Designing a minibinder against a TfoX/Sxy family protein

The target was a TfoX/Sxy family protein from Alphaproteobacteria, possibly a single domain of it. Its site was a set of strands and loops, where exposed methionines and aromatic rings lay among charged side chains, with a lysine-bearing helix alongside.

Target sequence: MAITQNDIDMVLELFDPLAPIKYRKMMGGLTIYAANVTFAIHDPDNGIYLKSDDQTHQFFEDEDLYKFEFEKKDGSVATMNYYPMPERCYDDPEELEVWARRSLDVALRAKAKKKPKKKKP

Starting binder, 71 residues: SNFLRLLFGINPKDYDTVEELIRAARERAPEIWENYEYDPDVEYQVNEKEFEEQVEDFVDEIKEAFGESDQ

Predicted complex (target, then binder):
């Protein structure tokens, strides 16, 4: 399915508590960006996925959610550290902000590990 | 319906190694940028520099998925 303007409008409205929000159309989905990091992805067929790490996997697992998967050439399955956003977040702004900020923190931690701050003026 | 097809339009089954897969993703990035036209009048779009950084972040995530998390 193609990304529509309705998909974009929904993402911007939904994540407004984390504004400013940006997006990028990819080959089949939409990336969702705040505070100079990507923290979520929208799949028009399957909904929004939130970035996770070792500190947050259990929150999603407690909701009986599973990571994004793909099958490799040898038939084995790899997982990406993204989980579906809990469905209640779509109708509950307080829940959405909790879950979205949790995943924003994941993305910020990942960025901090890769780019030491510049020390020169 | 998988992460790599969703983002980069590539099929992980076509590649023998994570290095080949990452190369494919990076090679698709300029095409993605050009095909999904950036419109500076749309204030909520990721710009080209931000997009390039985003691609490298996804590359790191792909490496982690193939190398197994040690953390």
């Amino acid at each position: 399915m193609a990304i529509t303007q309705n998909d974009i409008d929904m993402v911007l409205e939904l994540f407004d508590p984390l504004a400013p929000i940006k997006y990028r159309k990819m080959m089949g989905g939409l990336t969702i960006y705040a505070a100079n990091v990507t923290f979520a992805i929208h799949d028009p067929d399957n909904g929004i996925y939130l970035k996770s790490d070792d500190q947050t996997h259990q929150f999603f697992e407690d909701e009986d959610l599973y990571k994004f998967e793909f099958e490799k050439k040898d038939g084995s399955v790899a997982t990406m550290n993204y989980y579906p956003m809990p469905e209640r977040c779509y109708d509950d702004p307080e829940e959405l902000e909790v879950w979205a900020r949790r995943s924003l923190d994941v993305a910020l931690r990942a960025k901090a590990k890769k780019k030491p701050k510049k020390k020169k003026p | 319906s998988n992460f790599l097809r969703l983002l980069f339009g590539i099929n992980p089954k076509d590649y023998d190694t994570v290095e080949e897969l990452i190369r494919a993703a990076r090679e698709r990035a300029p095409e993605i940028w050009e095909n999904y036209e950036y419109d500076p009048d749309v204030e909520y779009q990721v710009n080209e520099k931000e997009f390039e950084e985003q691609v490298e972040d996804f590359v790191d995530e792909i490496k982690e998925a193939f190398g197994e998390s040690d953390q």

All structures and outcomes here were model predictions, not experimental results.

At the start, Phe3, Leu6 and Leu7 in the binder's first helix covered a largely nonpolar target patch including Met26, Ile41 and Phe68. A long binder loop followed the target strand around Tyr23, and acidic residues on the third helix met target lysines. Each variant was built on the working design, the best so far, and compared with it.

The Glu50Thr/Glu61Asp variant was predicted to bind more weakly than the starting design. Binder Glu50 had formed a salt bridge with target Lys22, whereas the short, neutral threonine found no steady partner. Asp61 kept the bridge to target Lys51 but lost contact with Tyr82. Either loss could have contributed.

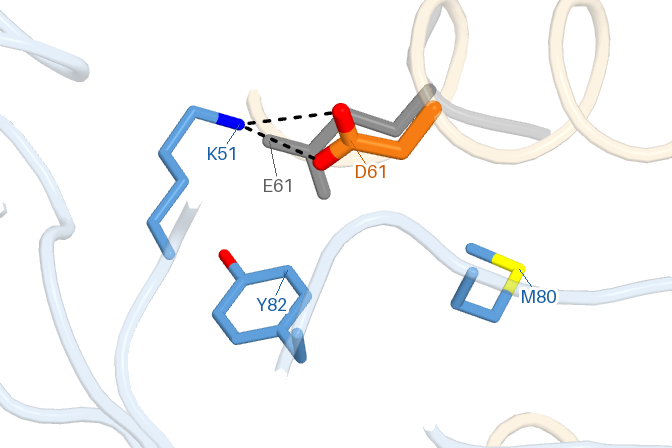
Glu61Asp near target Lys51, Met80 and Tyr82, with the old side chain gray, the new one orange and target residues blue. The close-ups each come from a single predicted structure, whose polar contacts are dashed; the text goes by what most predictions agree on, which may be fewer bonds.

Tyr36Ile/Phe58Tyr rendered the binder less potent in the model. At binder position 36, isoleucine rested against target Arg24 but gave up a backbone hydrogen bond to it, along with packing on Lys25 and Met26. Tyr58 stayed against target Thr31 and Thr38 and added a hydrogen bond to the latter, without any net benefit.

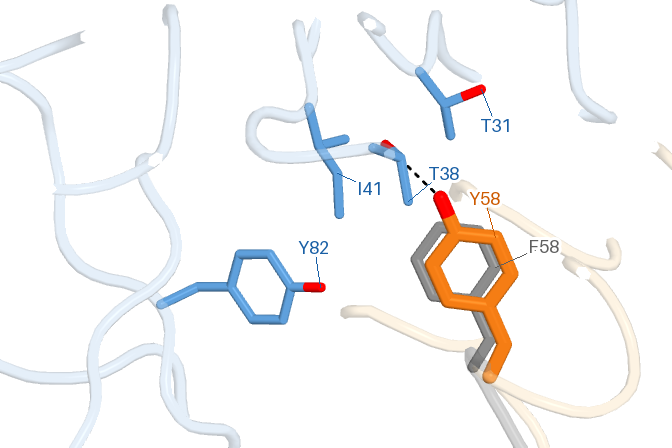
Phe58Tyr near target Thr31, Thr38, Ile41 and Tyr82.

Prediction placed Leu6Ile/Glu61Val about level with the working design. Binder Ile6 preserved the backbone hydrogen bonds to target Gly28 and Gly29, which do not require a particular side chain. Val61 exchanged the salt bridge to target Lys51 for packing against Met80 and Tyr82, so nonpolar contact may have made up for the charge pair.

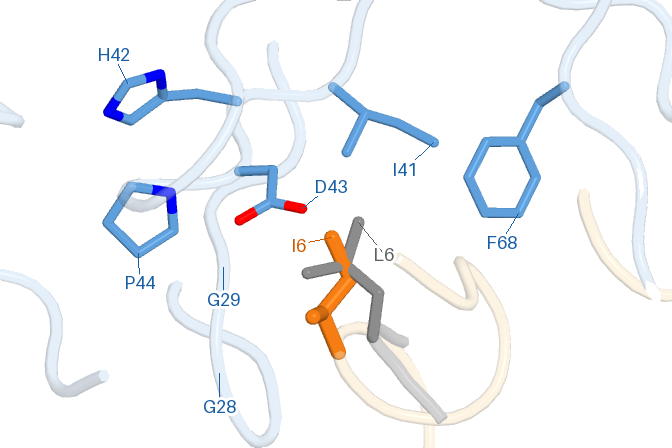
Leu6Ile near target Gly28, Gly29, Ile41, Asp43 and Phe68.

Per the model, Tyr36Ile/Glu61Val probably left recognition intact. This time binder Ile36 lay against target Lys25 and Met26, as the tyrosine had, and Val61 again met Met80 and Tyr82. This cast suspicion on Phe58Tyr in the earlier pair, although Ile36 had sat differently there.

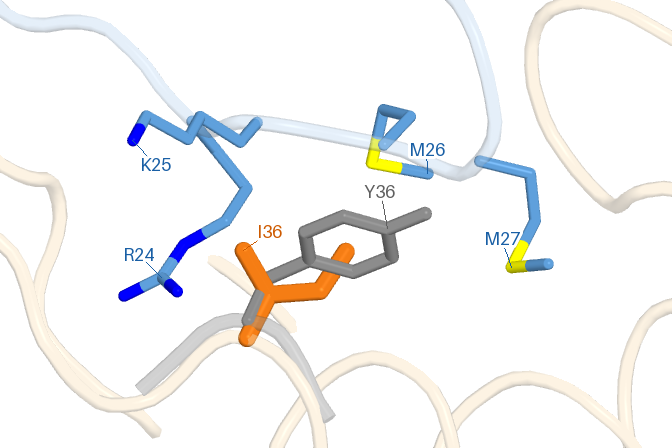
Tyr36Ile beside target Arg24 through Met27.

The predicted effect of Pro40Glu/Gln54Ser on binding was favorable. Binder position 40 had no steady target contact before or after. Gln54 had hydrogen-bonded to target Thr31 and Thr38, while the smaller serine bonded to and packed against Tyr33. A compact polar group may have fitted better, but an indirect effect of Glu40 could not be excluded. Both edits entered the working design.

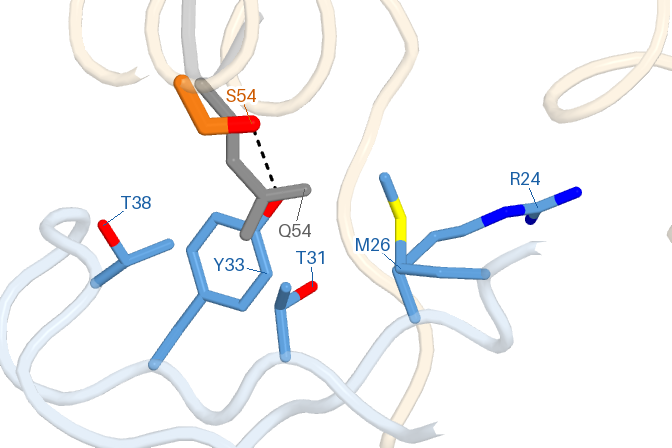
Gln54Ser near target Thr31, Tyr33 and Thr38.

With Ile32Met/Asp60Lys, predicted affinity went down. Binder Met32 reproduced the isoleucine's contacts with target Arg24, Met26 and Met27. Lys60, however, lost the aspartate's salt bridge to target Lys114. Putting a positive charge opposite a lysine seemed the likelier cause.

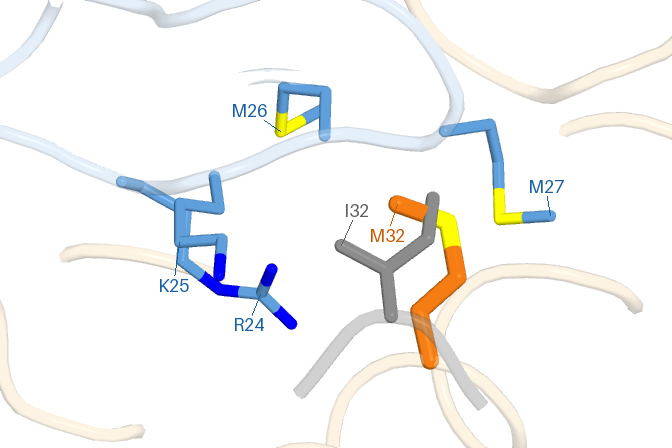
Ile32Met beside target Arg24 through Met27.

The Phe8Ile/Lys13Glu variant was predicted to be a far weaker binder. Either side chain at binder position 8 only grazed target Met26 and Met27. Lys13 had formed a salt bridge with target Glu71, and the replacement brought two negative charges together, plausibly turning attraction into repulsion.

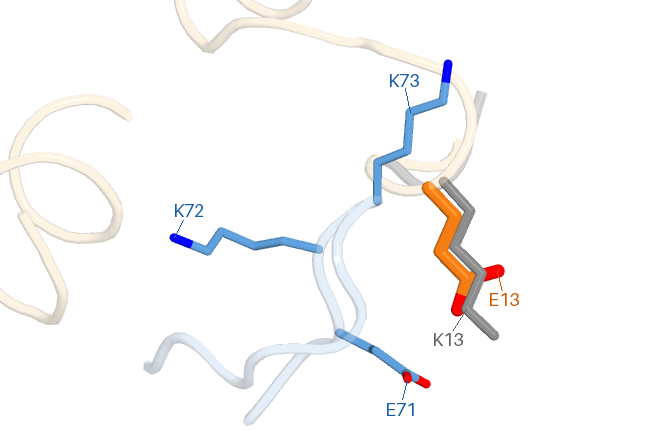
Lys13Glu near target Glu71, Lys72 and Lys73.

Glu52Gln/Ala65Pro made the binder much less potent in the model. Binder position 52 had no steady target contact in either form. Pro65 gained contact with target Val77, but proline lacks the backbone amide hydrogen that a helix needs and may have distorted the third helix. Elsewhere, binder Leu6 lost its packing on target Ile41 and Phe68, and Lys13 its salt bridge.

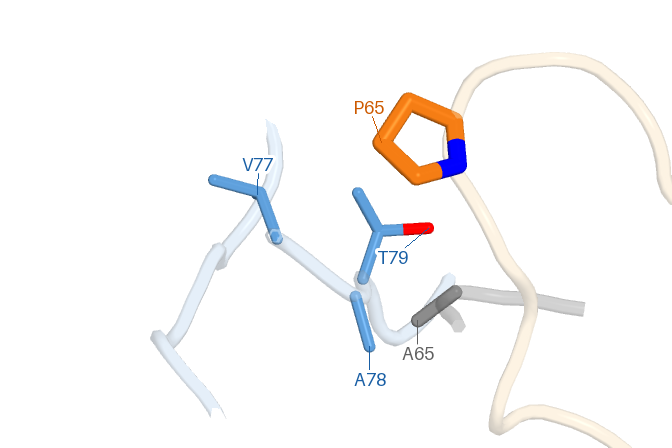
Ala65Pro near target Val77, Ala78 and Thr79, with the old binder laid onto the new pose.

Prediction placed Phe51Tyr/Phe66Tyr above the working design. Both binder rings kept their target partners, Arg24 and Met26 for position 51, and Phe70 and Lys72 for position 66. Binder Phe8 also settled against target Met26. Tyrosine can suit such mixed polar and greasy surroundings, but neither edit added a hydrogen bond to the target, so the contacts explained little of the gain. Both edits were carried forward.

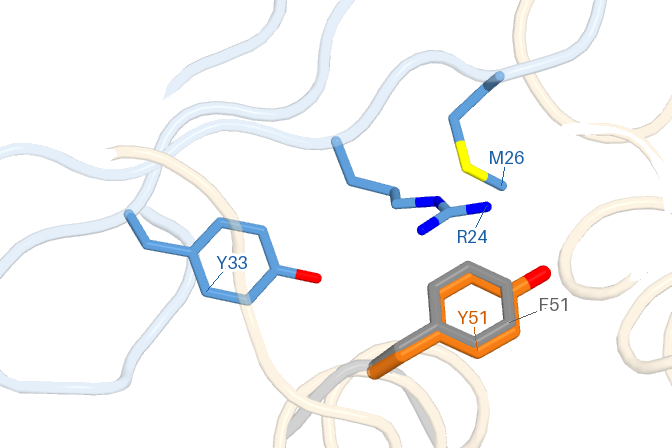
Phe51Tyr near target Arg24, Met26 and Tyr33.

According to the model, Gln45Ala/Glu61Asp probably left recognition unchanged. Binder Gln45 had only brushed target Lys22 and Tyr23, leaving little to lose. Asp61 here retained the glutamate's contacts with both target Lys51 and Tyr82, showing that the shorter acid could reach them in this setting.

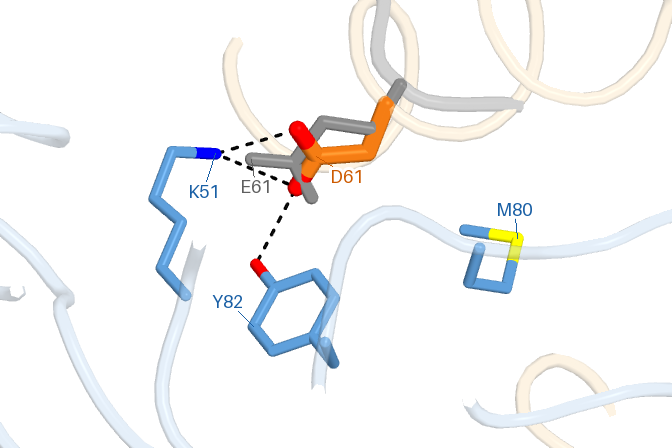
Glu61Asp near target Lys51, Met80 and Tyr82.

The predicted effect of Leu7Lys/Glu56Ser was strongly unfavorable. Binder Leu7 had packed on target Met26 and Ile41 and made a backbone hydrogen bond with Met27. Lysine kept only the Met26 contact, and neighboring Leu6 loosened from the target's glycine loop. Since binder Glu56 had scarcely reached the target, a charge in the nonpolar patch was the more plausible cause.

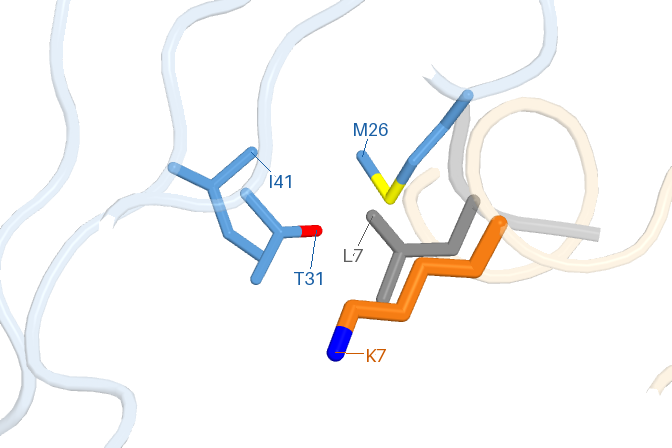
Leu7Lys near target Met26, Thr31 and Ile41.

With Glu61Asp/Ser69Pro, predicted affinity stayed about flat. Binder Asp61 again held target Lys51 and Tyr82, hinting that Glu50Thr had been the costlier edit in the first variant. Binder position 69 lay in a loop without steady target contact, where proline was apparently easier to accommodate than in a helix.

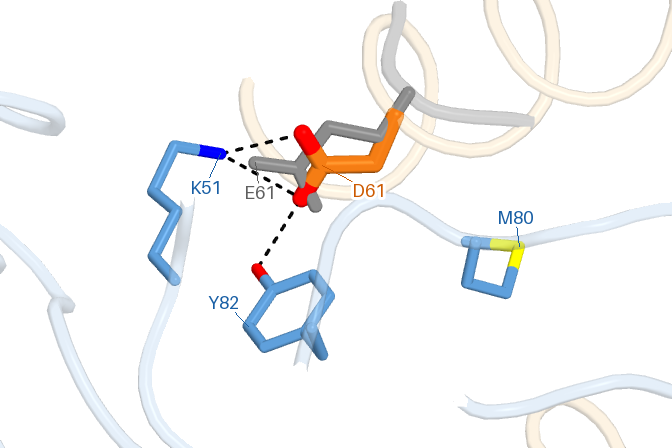
Glu61Asp with target Lys51, Met80 and Tyr82.

The Glu53Asp/Phe58His variant was predicted to bind far more weakly. Shortening binder Glu53 broke its salt bridge to target Lys111. His58 hydrogen-bonded to target Lys51 and Tyr82 but left Thr31. As with tyrosine, a more polar ring at 58 accompanied a loss despite new hydrogen bonds, though neither ring was tried alone.

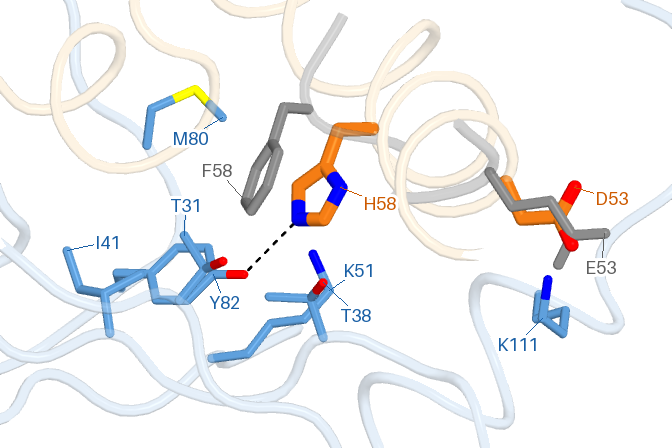
Phe58His and Glu53Asp with target Thr31, Thr38, Lys51, Tyr82 and Lys111.

Gln45Ala/Lys49Glu left the binder neither more nor less potent in the model. Binder Ala45 only skimmed target Lys22, and position 49 had no steady partner with either charge. The charge reversal was presumably tolerated because it lay outside the interface.

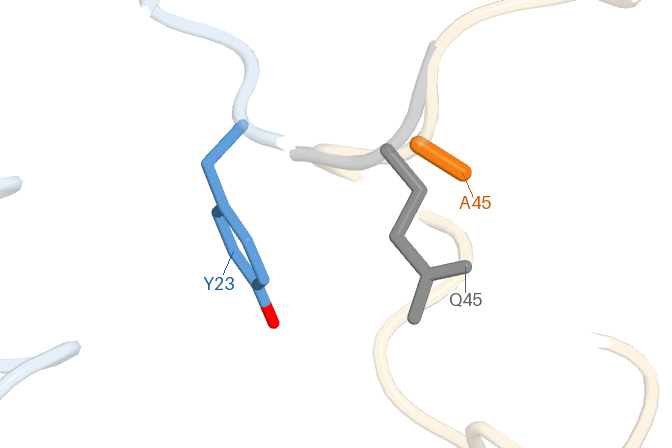
Gln45Ala near target Tyr23.

Prediction placed Leu7Glu/Phe8Tyr far below the working design. The model could not settle on a reliable complex, so no new contacts could be read. Binder Leu7 and Phe8 had both packed on target Met26. Together with Leu7Lys, this suggested that position 7 tolerated neither charge, although Tyr8 may have contributed.

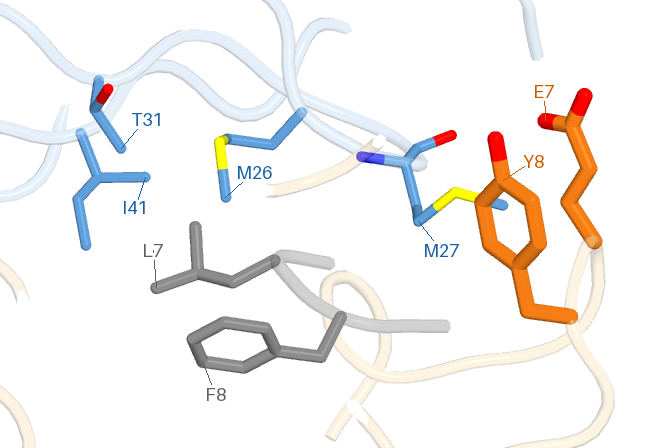
Leu7Glu and Phe8Tyr near target Met26, Met27, Thr31 and Ile41, with the variant laid onto the earlier design's pose.

Per the model, Asn2Leu/Lys13Asp probably impaired recognition severely. Binder position 2 shifted from target Phe70 to Phe68, while Asp13 lost the salt bridge to target Glu71 and made only glancing contact nearby. Both acids tried at 13 had thus accompanied large losses, consistent with a preference for positive charge there.

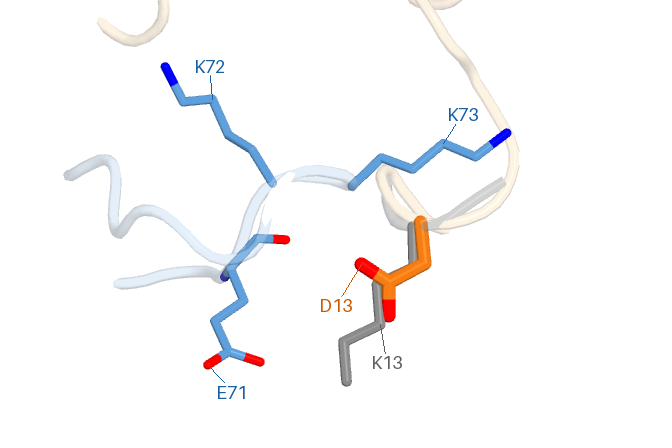
Lys13Asp near target Glu71, Lys72 and Lys73.

The predicted effect of Tyr36Glu/Glu50Lys was strongly unfavorable. Binder Tyr36 had by now only light contact with the target, and glutamate added no salt bridge. Lys50 lost the bridge to target Lys22 and brought a positive charge near Arg24. Like Glu50Thr, this pointed to the value of an acid at 50, without isolating it.

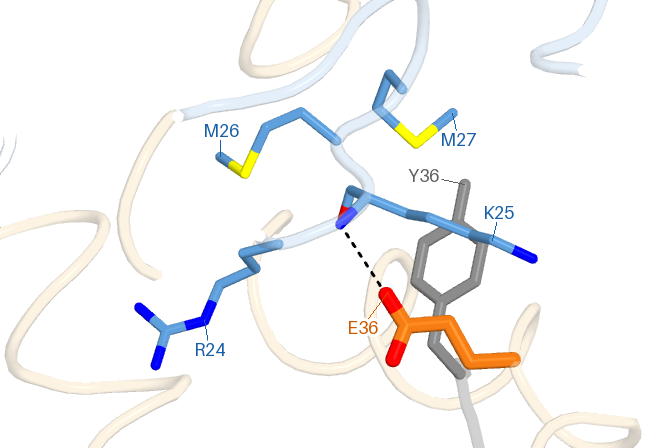
Tyr36Glu beside target Arg24 through Met27.

The best design overall carried Pro40Glu/Phe51Tyr/Gln54Ser/Phe66Tyr. It was predicted to bind better than the starting design, with a confidently modelled interface.

Final binder: SNFLRLLFGINPKDYDTVEELIRAARERAPEIWENYEYDEDVEYQVNEKEYEESVEDFVDEIKEAYGESDQ

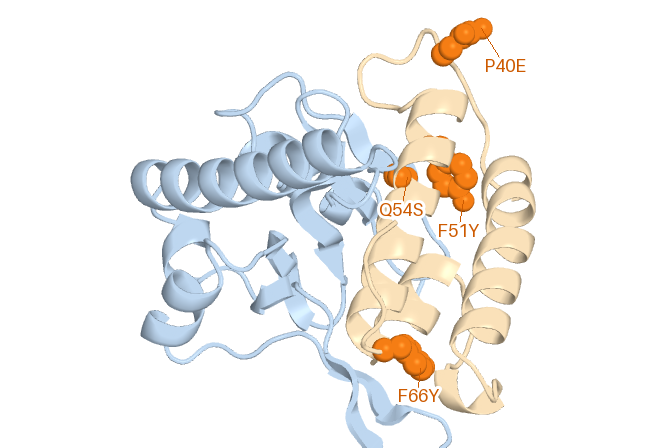
The whole final complex, with the target pale blue, the binder pale orange and side chains that differ from the start as orange spheres.

The predictions favored a nonpolar core on the binder: Phe3, leucine or isoleucine at 6, and Leu7 over the target's Met26, Ile41 and Phe68 patch, with Phe58 against target Thr31 and Thr38. Around it they favored tyrosines at binder positions 51 and 66, and a small polar Ser54 facing target Tyr33, accompanied by Glu40, with each gain seen only for a pair of edits.

They also favored matched charges: binder Lys13 opposite target Glu71, and binder Glu50, Glu53 and Asp60 opposite target Lys22, Lys111 and Lys114. Binder position 61 accepted an acid or valine, and positions 45, 49 and 69 tolerated the changes tried. The edits to avoid, as far as paired predictions could tell, were a charge at 7, a more polar ring at 58, proline at 65 in the third helix, and reversed charges at 13, 50 or 60.